Biochemist: The target is a DRBM domain-containing protein from Lactarius akahatsu, possibly just one domain, and the binder is a nanobody.

Target: MSCPVDPVRDLNNYLQGHSRGNLTTLLSWETTQQGPPHQVMHYATAKFQGQGIGYGNGLSKGMAKAMATAEALQYLRQMYPN

Starting nanobody: QVQLVESGGGLVQAGGSLRLSCAASGSILRITLMGWYRQAPGKQREVVATSFEDGTTLYADSVKGRFTISRDNDKNTVDLQMNNLKPEDTADYYCRAFIEDLSGIPRGYWGQGTQVTVSS

Predicted structure:
């Protein structure tokens, strides 16, 4: 079985692959949850230098974080194309 | 209910200009990010321009010097002025925003999209 898609790893690999591994220290995630006990929804914002650059939600914290990270990777690819 | 509505798309000759606008409406407490993505046929959606909460802006390399993003926090709008348009700018353009309603939880919203076609 191949590993599932892992946007956090993909983001870290991208920054390391462009000799920008020190930029990973500028990444952070904030998560919250809301909803009734039987249907809790998780929300995540990926931040770079304190700026929200990705958003996700899902039925698990991991899913929300993964979605937020995938969007953040798109922004970081533009900031650091090489 | 929070909504993003785009306008301003259309057909334009290469070298021409268009101005896209996106308005956020509803019970809005705070907007932290507003920007534009685009998706050409057969391609992944990509970031075009972003206005961050602290006022910094980001542009895709392919549009720098030709596109200008501007944001009006009083009207909750973000505009994209597109000059010197090229056929490769042809795409569906989407508004993206992170918005807190009265719950205080930031959520991501997409507009419905507006088509831009640049003919040679």
């Amino acid at each position: 079985m191949s590993c599932p898609v892992d946007p956090v790893r993909d983001l870290n690999n991208y920054l390391q692959g462009h000799s920008r591994g020190n930029l990973t220290t500028l990444l952070s995630w904030e998560t919250t949850q809301q909803g009734p006990p039987h249907q809790v929804m998780h929300y995540a914002t990926a931040k770079f230098q304190g700026q929200g650059i990705g958003y996700g939600n899902g039925l698990s914290k991991g899913m929300a974080k993964a979605m937020a990270t995938a969007e953040a990777l798109q922004y970081l690819r533009q900031m650091y194309p090489n | 209910q929070v909504q993003l509505v785009e306008s301003g798309g259309g057909l334009v000759q290469a070298g021409g200009s268009l101005r896209l606008s996106c308005a956020a409406s509803g019970s809005i407490l705070r907007i932290t990010l507003m920007g534009w993505y685009r998706q050409a046929p057969g391609k992944q959606r990509e970031v075009v321009a972003t206005s961050f909460e602290d006022g910094t802006t980001l542009y895709a390399d392919s549009v720098k010097g030709r596109f200008t993003i501007s944001r009006d926090n009083d009207k909750n709008t973000v505009d994209l002025q597109m000059n010197n348009l090229k056929p490769e700018d042809t795409a569906d353009y989407y508004c993206r925003a992170f918005i807190e309603d009265l719950s205080g939880i930031p959520r991501g919203y997409w507009g419905q999209g507006t088509q831009v076609t640049v003919s040679s």

Where is the site?

Structural biologist: It spans target strands carrying Gln34, Tyr43 and Gln51 through Tyr55, and a helix carrying Glu71, Gln74, Tyr75, Gln78 and Met79. Numbering is sequential along each chain. All structures and outcomes here are computed, not measured.

Biochemist: Our starting nanobody is the template. Its CDR1 Leu33 grazes target Gly52, Ile53 and Tyr75; in CDR3, Ile105 rests on target Gln34 and Tyr43, and Gly108 brushes Tyr55. Would you expect L33W, I105K and G108V to help engagement?

Structural biologist: No, they should hinder it. No reliable pose emerges, so the contacts offer no explanation.

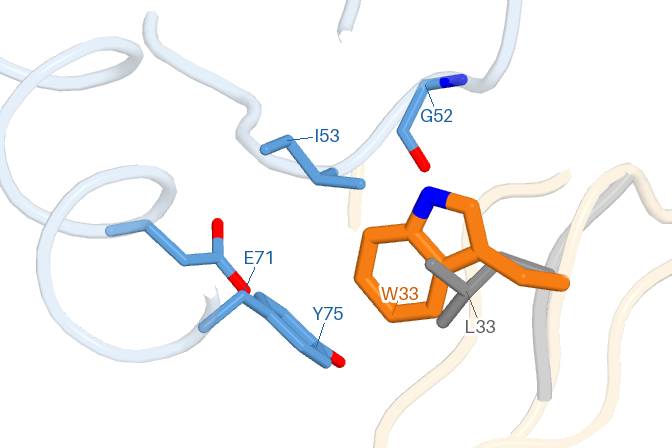
L33W overlaid on the earlier pose near target Ile53 and Tyr75, with the old side chain gray, the new orange and target residues blue. These views use one predicted model apiece and draw its polar contacts as dashes; the text counts only contacts that most of the models share.

Biochemist: CDR2's Thr50 hydrogen-bonds to target Tyr75, and CDR3's Phe98 covers target Gly52 through Tyr55 and Glu71. Will binding be looser after T50L, F98N and G108V?

Structural biologist: Yes, it is predicted to be, with no dependable pose. Losing the hydroxyl or the ring could each matter.

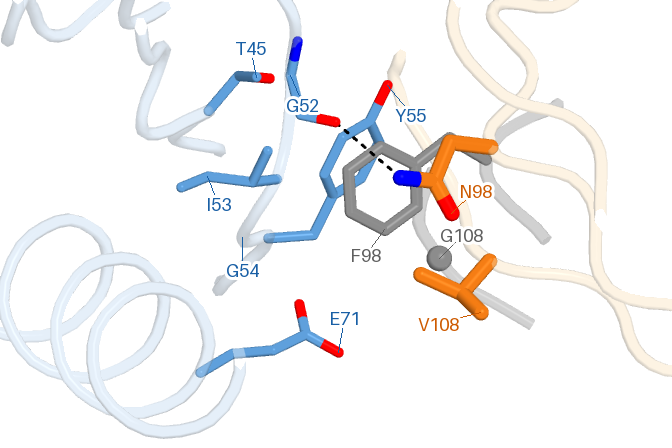
F98N and G108V near target Gly54, Tyr55 and Glu71.

Biochemist: CDR2's Phe52 lies against target Gln51, Ile53 and Tyr75. Do L33S, F52Q and F98K make a weaker binder?

Structural biologist: Yes, weaker in the prediction, and its placement is uncertain. Three hydrophobic side chains turn polar together, perhaps sacrificing packing.

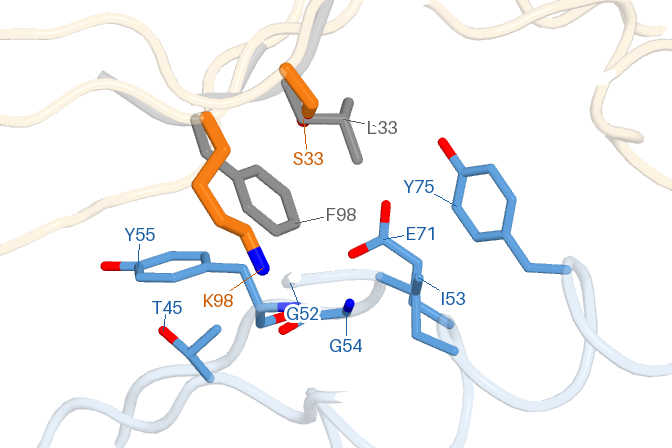
F98K and L33S overlaid on the earlier pose near target Ile53 and Tyr55.

Biochemist: CDR3's Arg96 forms a salt bridge with target Glu71. Should R96Y help?

Structural biologist: No, it should hinder engagement. No convincing pose remains, probably because tyrosine cannot supply the positive charge.

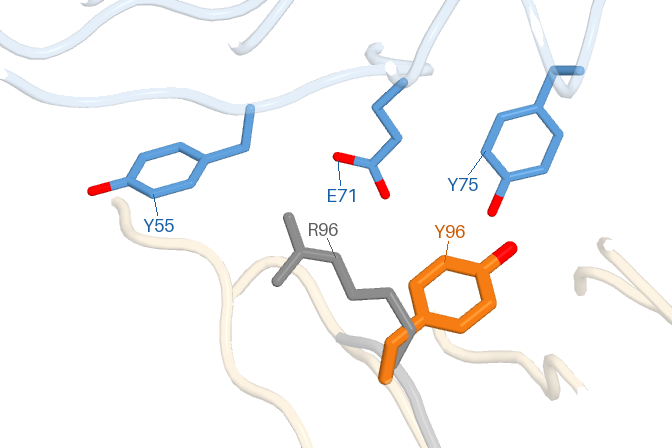
R96Y overlaid on the earlier pose near target Glu71.

Biochemist: Will the target be held less tightly after G108D alone, at that light contact with its Tyr55?

Structural biologist: Yes, less tightly in the model, with no settled pose. The loop may need glycine's small size or flexibility.

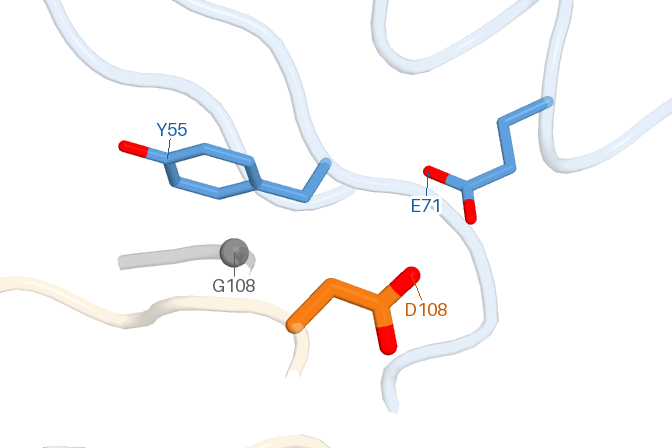
G108D near target Tyr55 and Glu71.

Biochemist: CDR3's Arg107 hydrogen-bonds to target Gln34 and leans on Tyr43 and Tyr55. Do I105T, R107H and G108Y weaken binding?

Structural biologist: Yes, by prediction, and the pose is unreliable. Glycine is replaced again, but any of the three could be responsible.

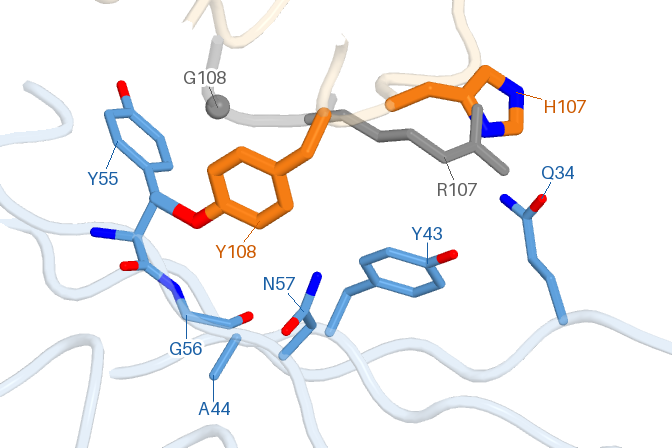
G108Y and R107H near target Gln34, Tyr43 and Tyr55.

Biochemist: Would you expect R107I alone to help?

Structural biologist: No, predicted engagement is about the same, so the template stays. Isoleucine still meets both target tyrosines, suggesting the Gln34 hydrogen bond is dispensable. The nanobody's Phe52 and Leu58 also lose contact with target Tyr75.

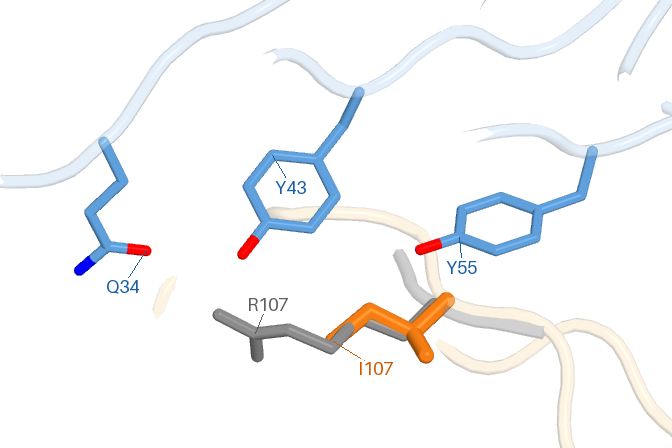
R107I near target Gln34, Tyr43 and Tyr55.

Biochemist: Back to Phe98, over the target's strand and Glu71. Will binding be looser after F98H?

Structural biologist: No, it is predicted to be tighter, and this becomes the template. Histidine keeps a ring against target Ile53, Gly54 and Tyr55 and adds a hydrogen bond to Glu71, which may explain the gain. Framework Tyr37 switches its hydrogen bond from target Glu71 to Gln74.

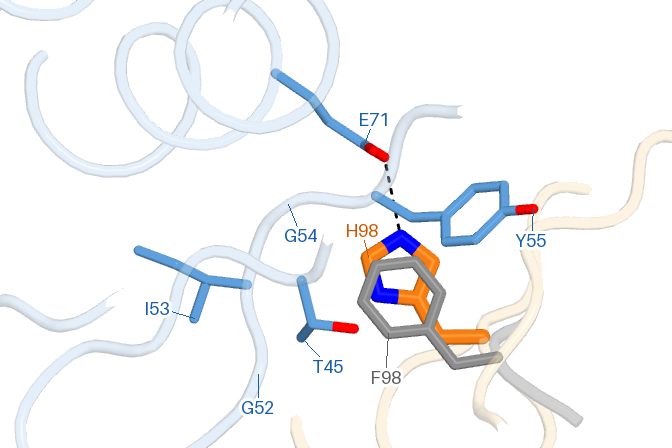
F98H near target Ile53, Gly54, Tyr55 and Glu71.

Biochemist: In this template, Thr50 rests on target Tyr75 and Gly108 still brushes Tyr55. Do T50S, H98S and G108S make a weaker binder?

Structural biologist: Yes, far weaker in the prediction, with no trustworthy pose. The serines' separate effects cannot be untangled.

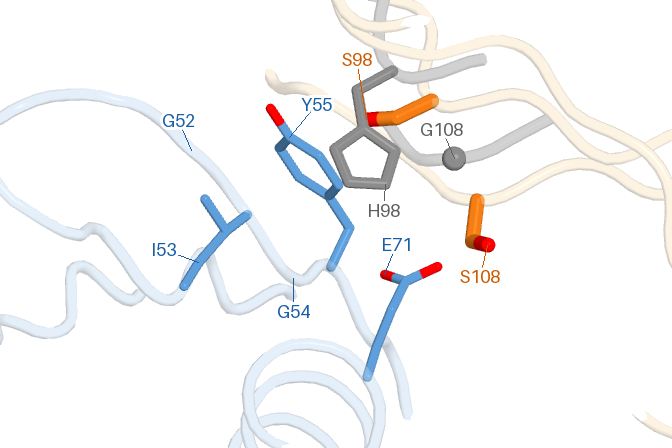
H98S and G108S near target Tyr55 and Glu71.

Biochemist: Phe52 now contacts target Gln51, Ile53, Tyr75 and Met79, Arg96 pairs with Glu71, and CDR3's Pro106 grazes target Thr45 and Tyr55. Should F52L, R96K and P106I help?

Structural biologist: No, they should hinder engagement. Lysine keeps the salt bridge and Ile106 the light contacts, but Leu52 reaches only target Ile53. That reduced coverage is a plausible cause.

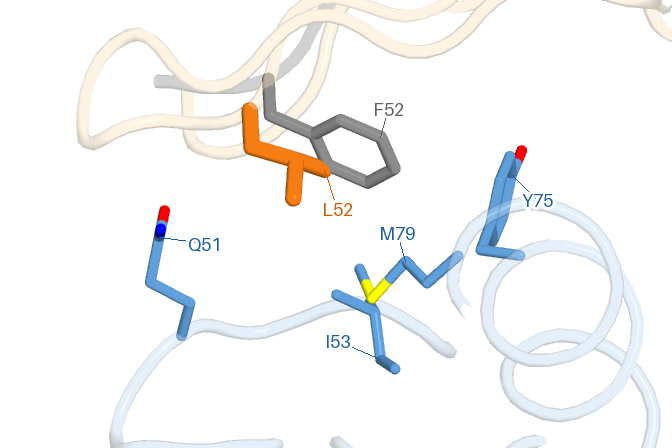
F52L near target Gln51, Ile53, Tyr75 and Met79.

Biochemist: Ile105 now sits against target Thr32 and Gln34. Will binding be looser after T50Y, I105E and G108D?

Structural biologist: Yes, much looser as modelled, and no clear pose appears. G108D is already unfavorable alone, and a bulky Tyr50 might crowd target Tyr75.

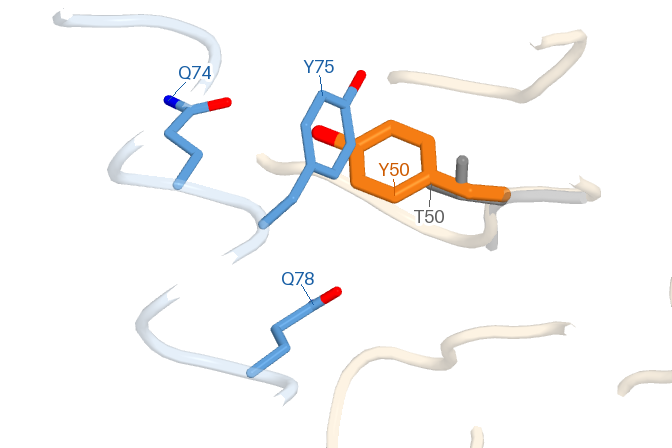
T50Y overlaid on the earlier pose near target Gln74, Tyr75 and Gln78.

Biochemist: CDR2's Asp54 has a backbone hydrogen bond with target Gln51. Do F52N, D54T and H98K weaken the binder?

Structural biologist: Yes, predicted binding is far weaker, with no credible pose. Removing two rings from the target's strand at once may contribute.

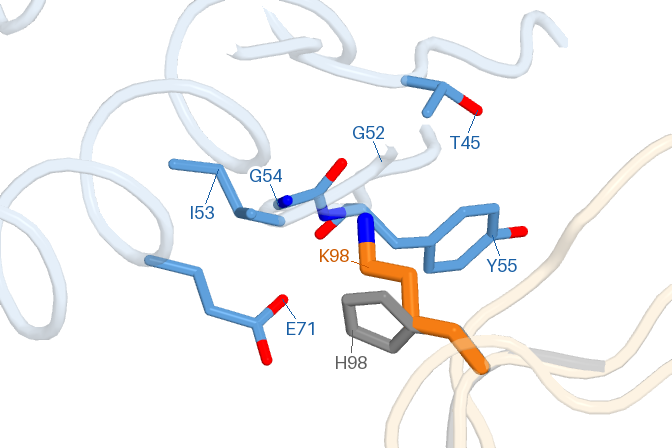
H98K overlaid on the earlier pose near target Tyr55 and Glu71.

Biochemist: Would you expect H98Q, P106Q and R107V, all at CDR3 positions touching target Tyr55, to help?

Structural biologist: No, they should hinder engagement greatly. Without a dependable pose, the cause stays open.

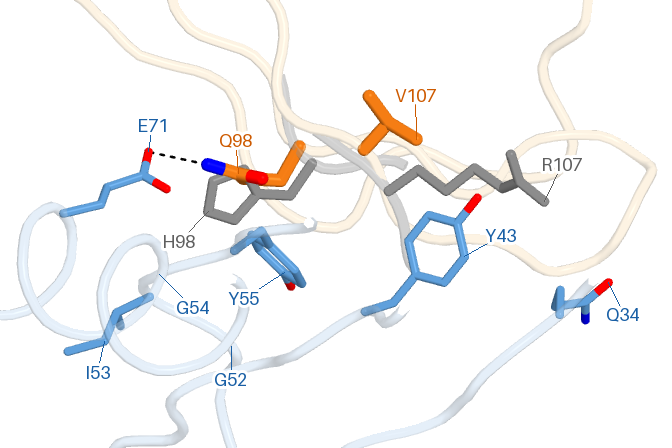
H98Q and R107V near target Tyr43, Tyr55 and Glu71.

Biochemist: Will binding be looser after D54S, H98G and R107M, which replace partners of target Gln51, Glu71 and Gln34, respectively?

Structural biologist: No, it is predicted to be tighter, and this step becomes the template. Ser54 adds a side-chain hydrogen bond to target Gln51, Met107 lies against Tyr43, and Gly98 only skims Tyr55. The nanobody's Thr32 and Leu33 now engage target Tyr55, perhaps compensating for the missing ring. No single change can take the credit.

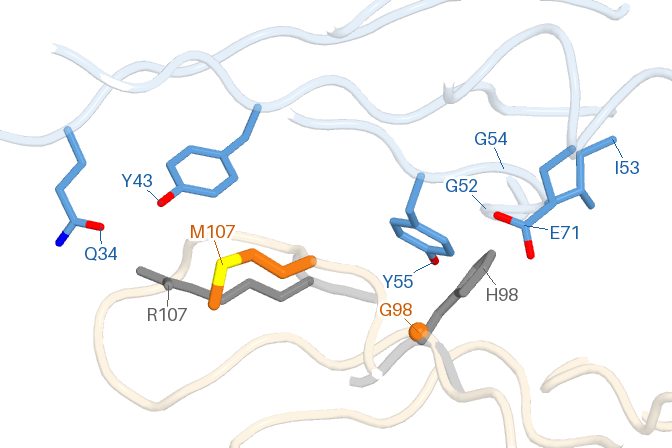
H98G and R107M near target Tyr43 and Tyr55.

Biochemist: Pro106 now presses on target Tyr55. Do G98F, P106I and M107R make a weaker binder?

Structural biologist: Yes, far weaker by prediction. Phe98 covers target Gly52 through Tyr55, but Ile106 only grazes Thr45, and Arg107 meets Tyr55 instead of Tyr43. The nanobody's Thr32 and Leu33 also let go of target Tyr55. These losses may outweigh the ring's return.

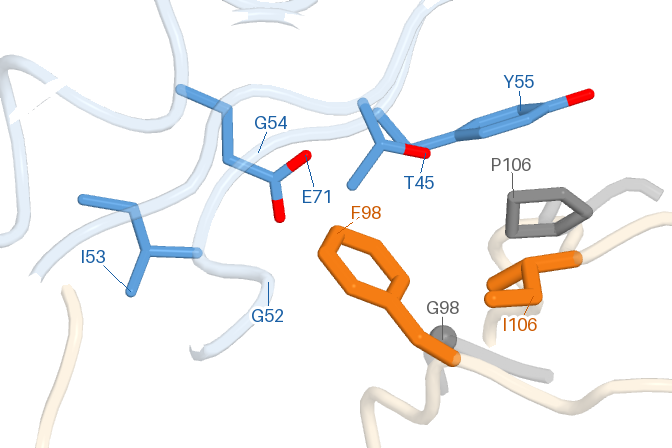
G98F and P106I near target Thr45, Gly54 and Tyr55.

Biochemist: The template's Leu33 rests on target Ile53 and Tyr55. Should L33M, G98F and P106I help?

Structural biologist: Yes, they should, and all three are kept. The pose shifts: Phe98 covers the strand, Met33 and Ile106 make only glancing contacts, and framework Arg45 and Val47 gain backbone hydrogen bonds to target Gln74 and Gln78. The previous step shares G98F and P106I, so the difference lies with Met33, Met107 or both.

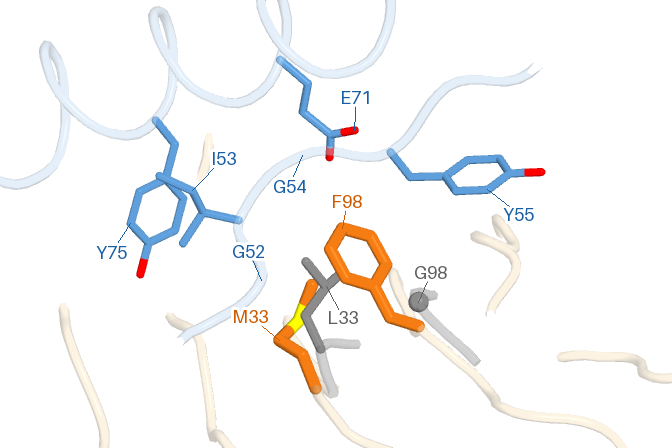
G98F and L33M near target Gly52, Ile53 and Tyr55.

Biochemist: Which design is best overall?

Structural biologist: This one, carrying L33M, D54S, P106I and R107M, with Phe98 restored. It is predicted to bind far better than the start, with a confidently modelled interface.

Final nanobody: QVQLVESGGGLVQAGGSLRLSCAASGSILRITMMGWYRQAPGKQREVVATSFESGTTLYADSVKGRFTISRDNDKNTVDLQMNNLKPEDTADYYCRAFIEDLSGIIMGYWGQGTQVTVSS

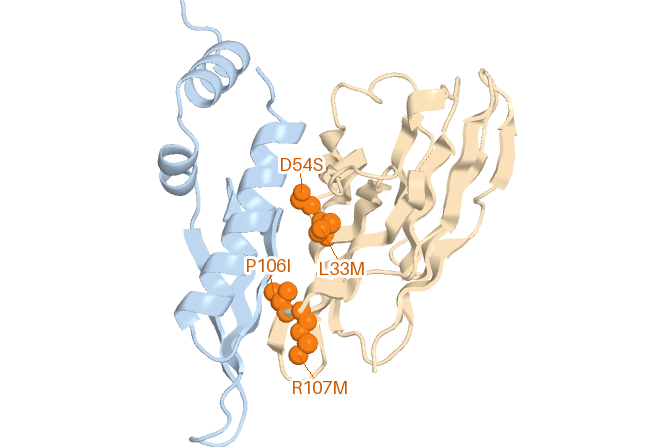
The final complex, target pale blue and nanobody pale orange, with side chains that differ from the start as orange spheres.

Biochemist: So what does this target want?

Structural biologist: The predictions favor a positive charge at nanobody position 96 for target Glu71, and a ring at 52 against target Gln51 and Ile53. Position 98 suits phenylalanine or histidine over the strand, though glycine works in one combination. The best model also uses Ser54 to hydrogen-bond with target Gln51, and hydrophobic Ile105 and Met107 against target Tyr43. The nanobody's Val47, Thr50 and Leu58 gather around target Tyr75, while Arg45 anchors to the same helix.

The predictions argue against tyrosine at 96 and aspartate at 108, where glycine looks safest. With less certainty, since they appear only alongside other changes, they also disfavor replacing Thr50, Phe52 or Ile105, or putting lysine, asparagine, glutamine or serine at 98.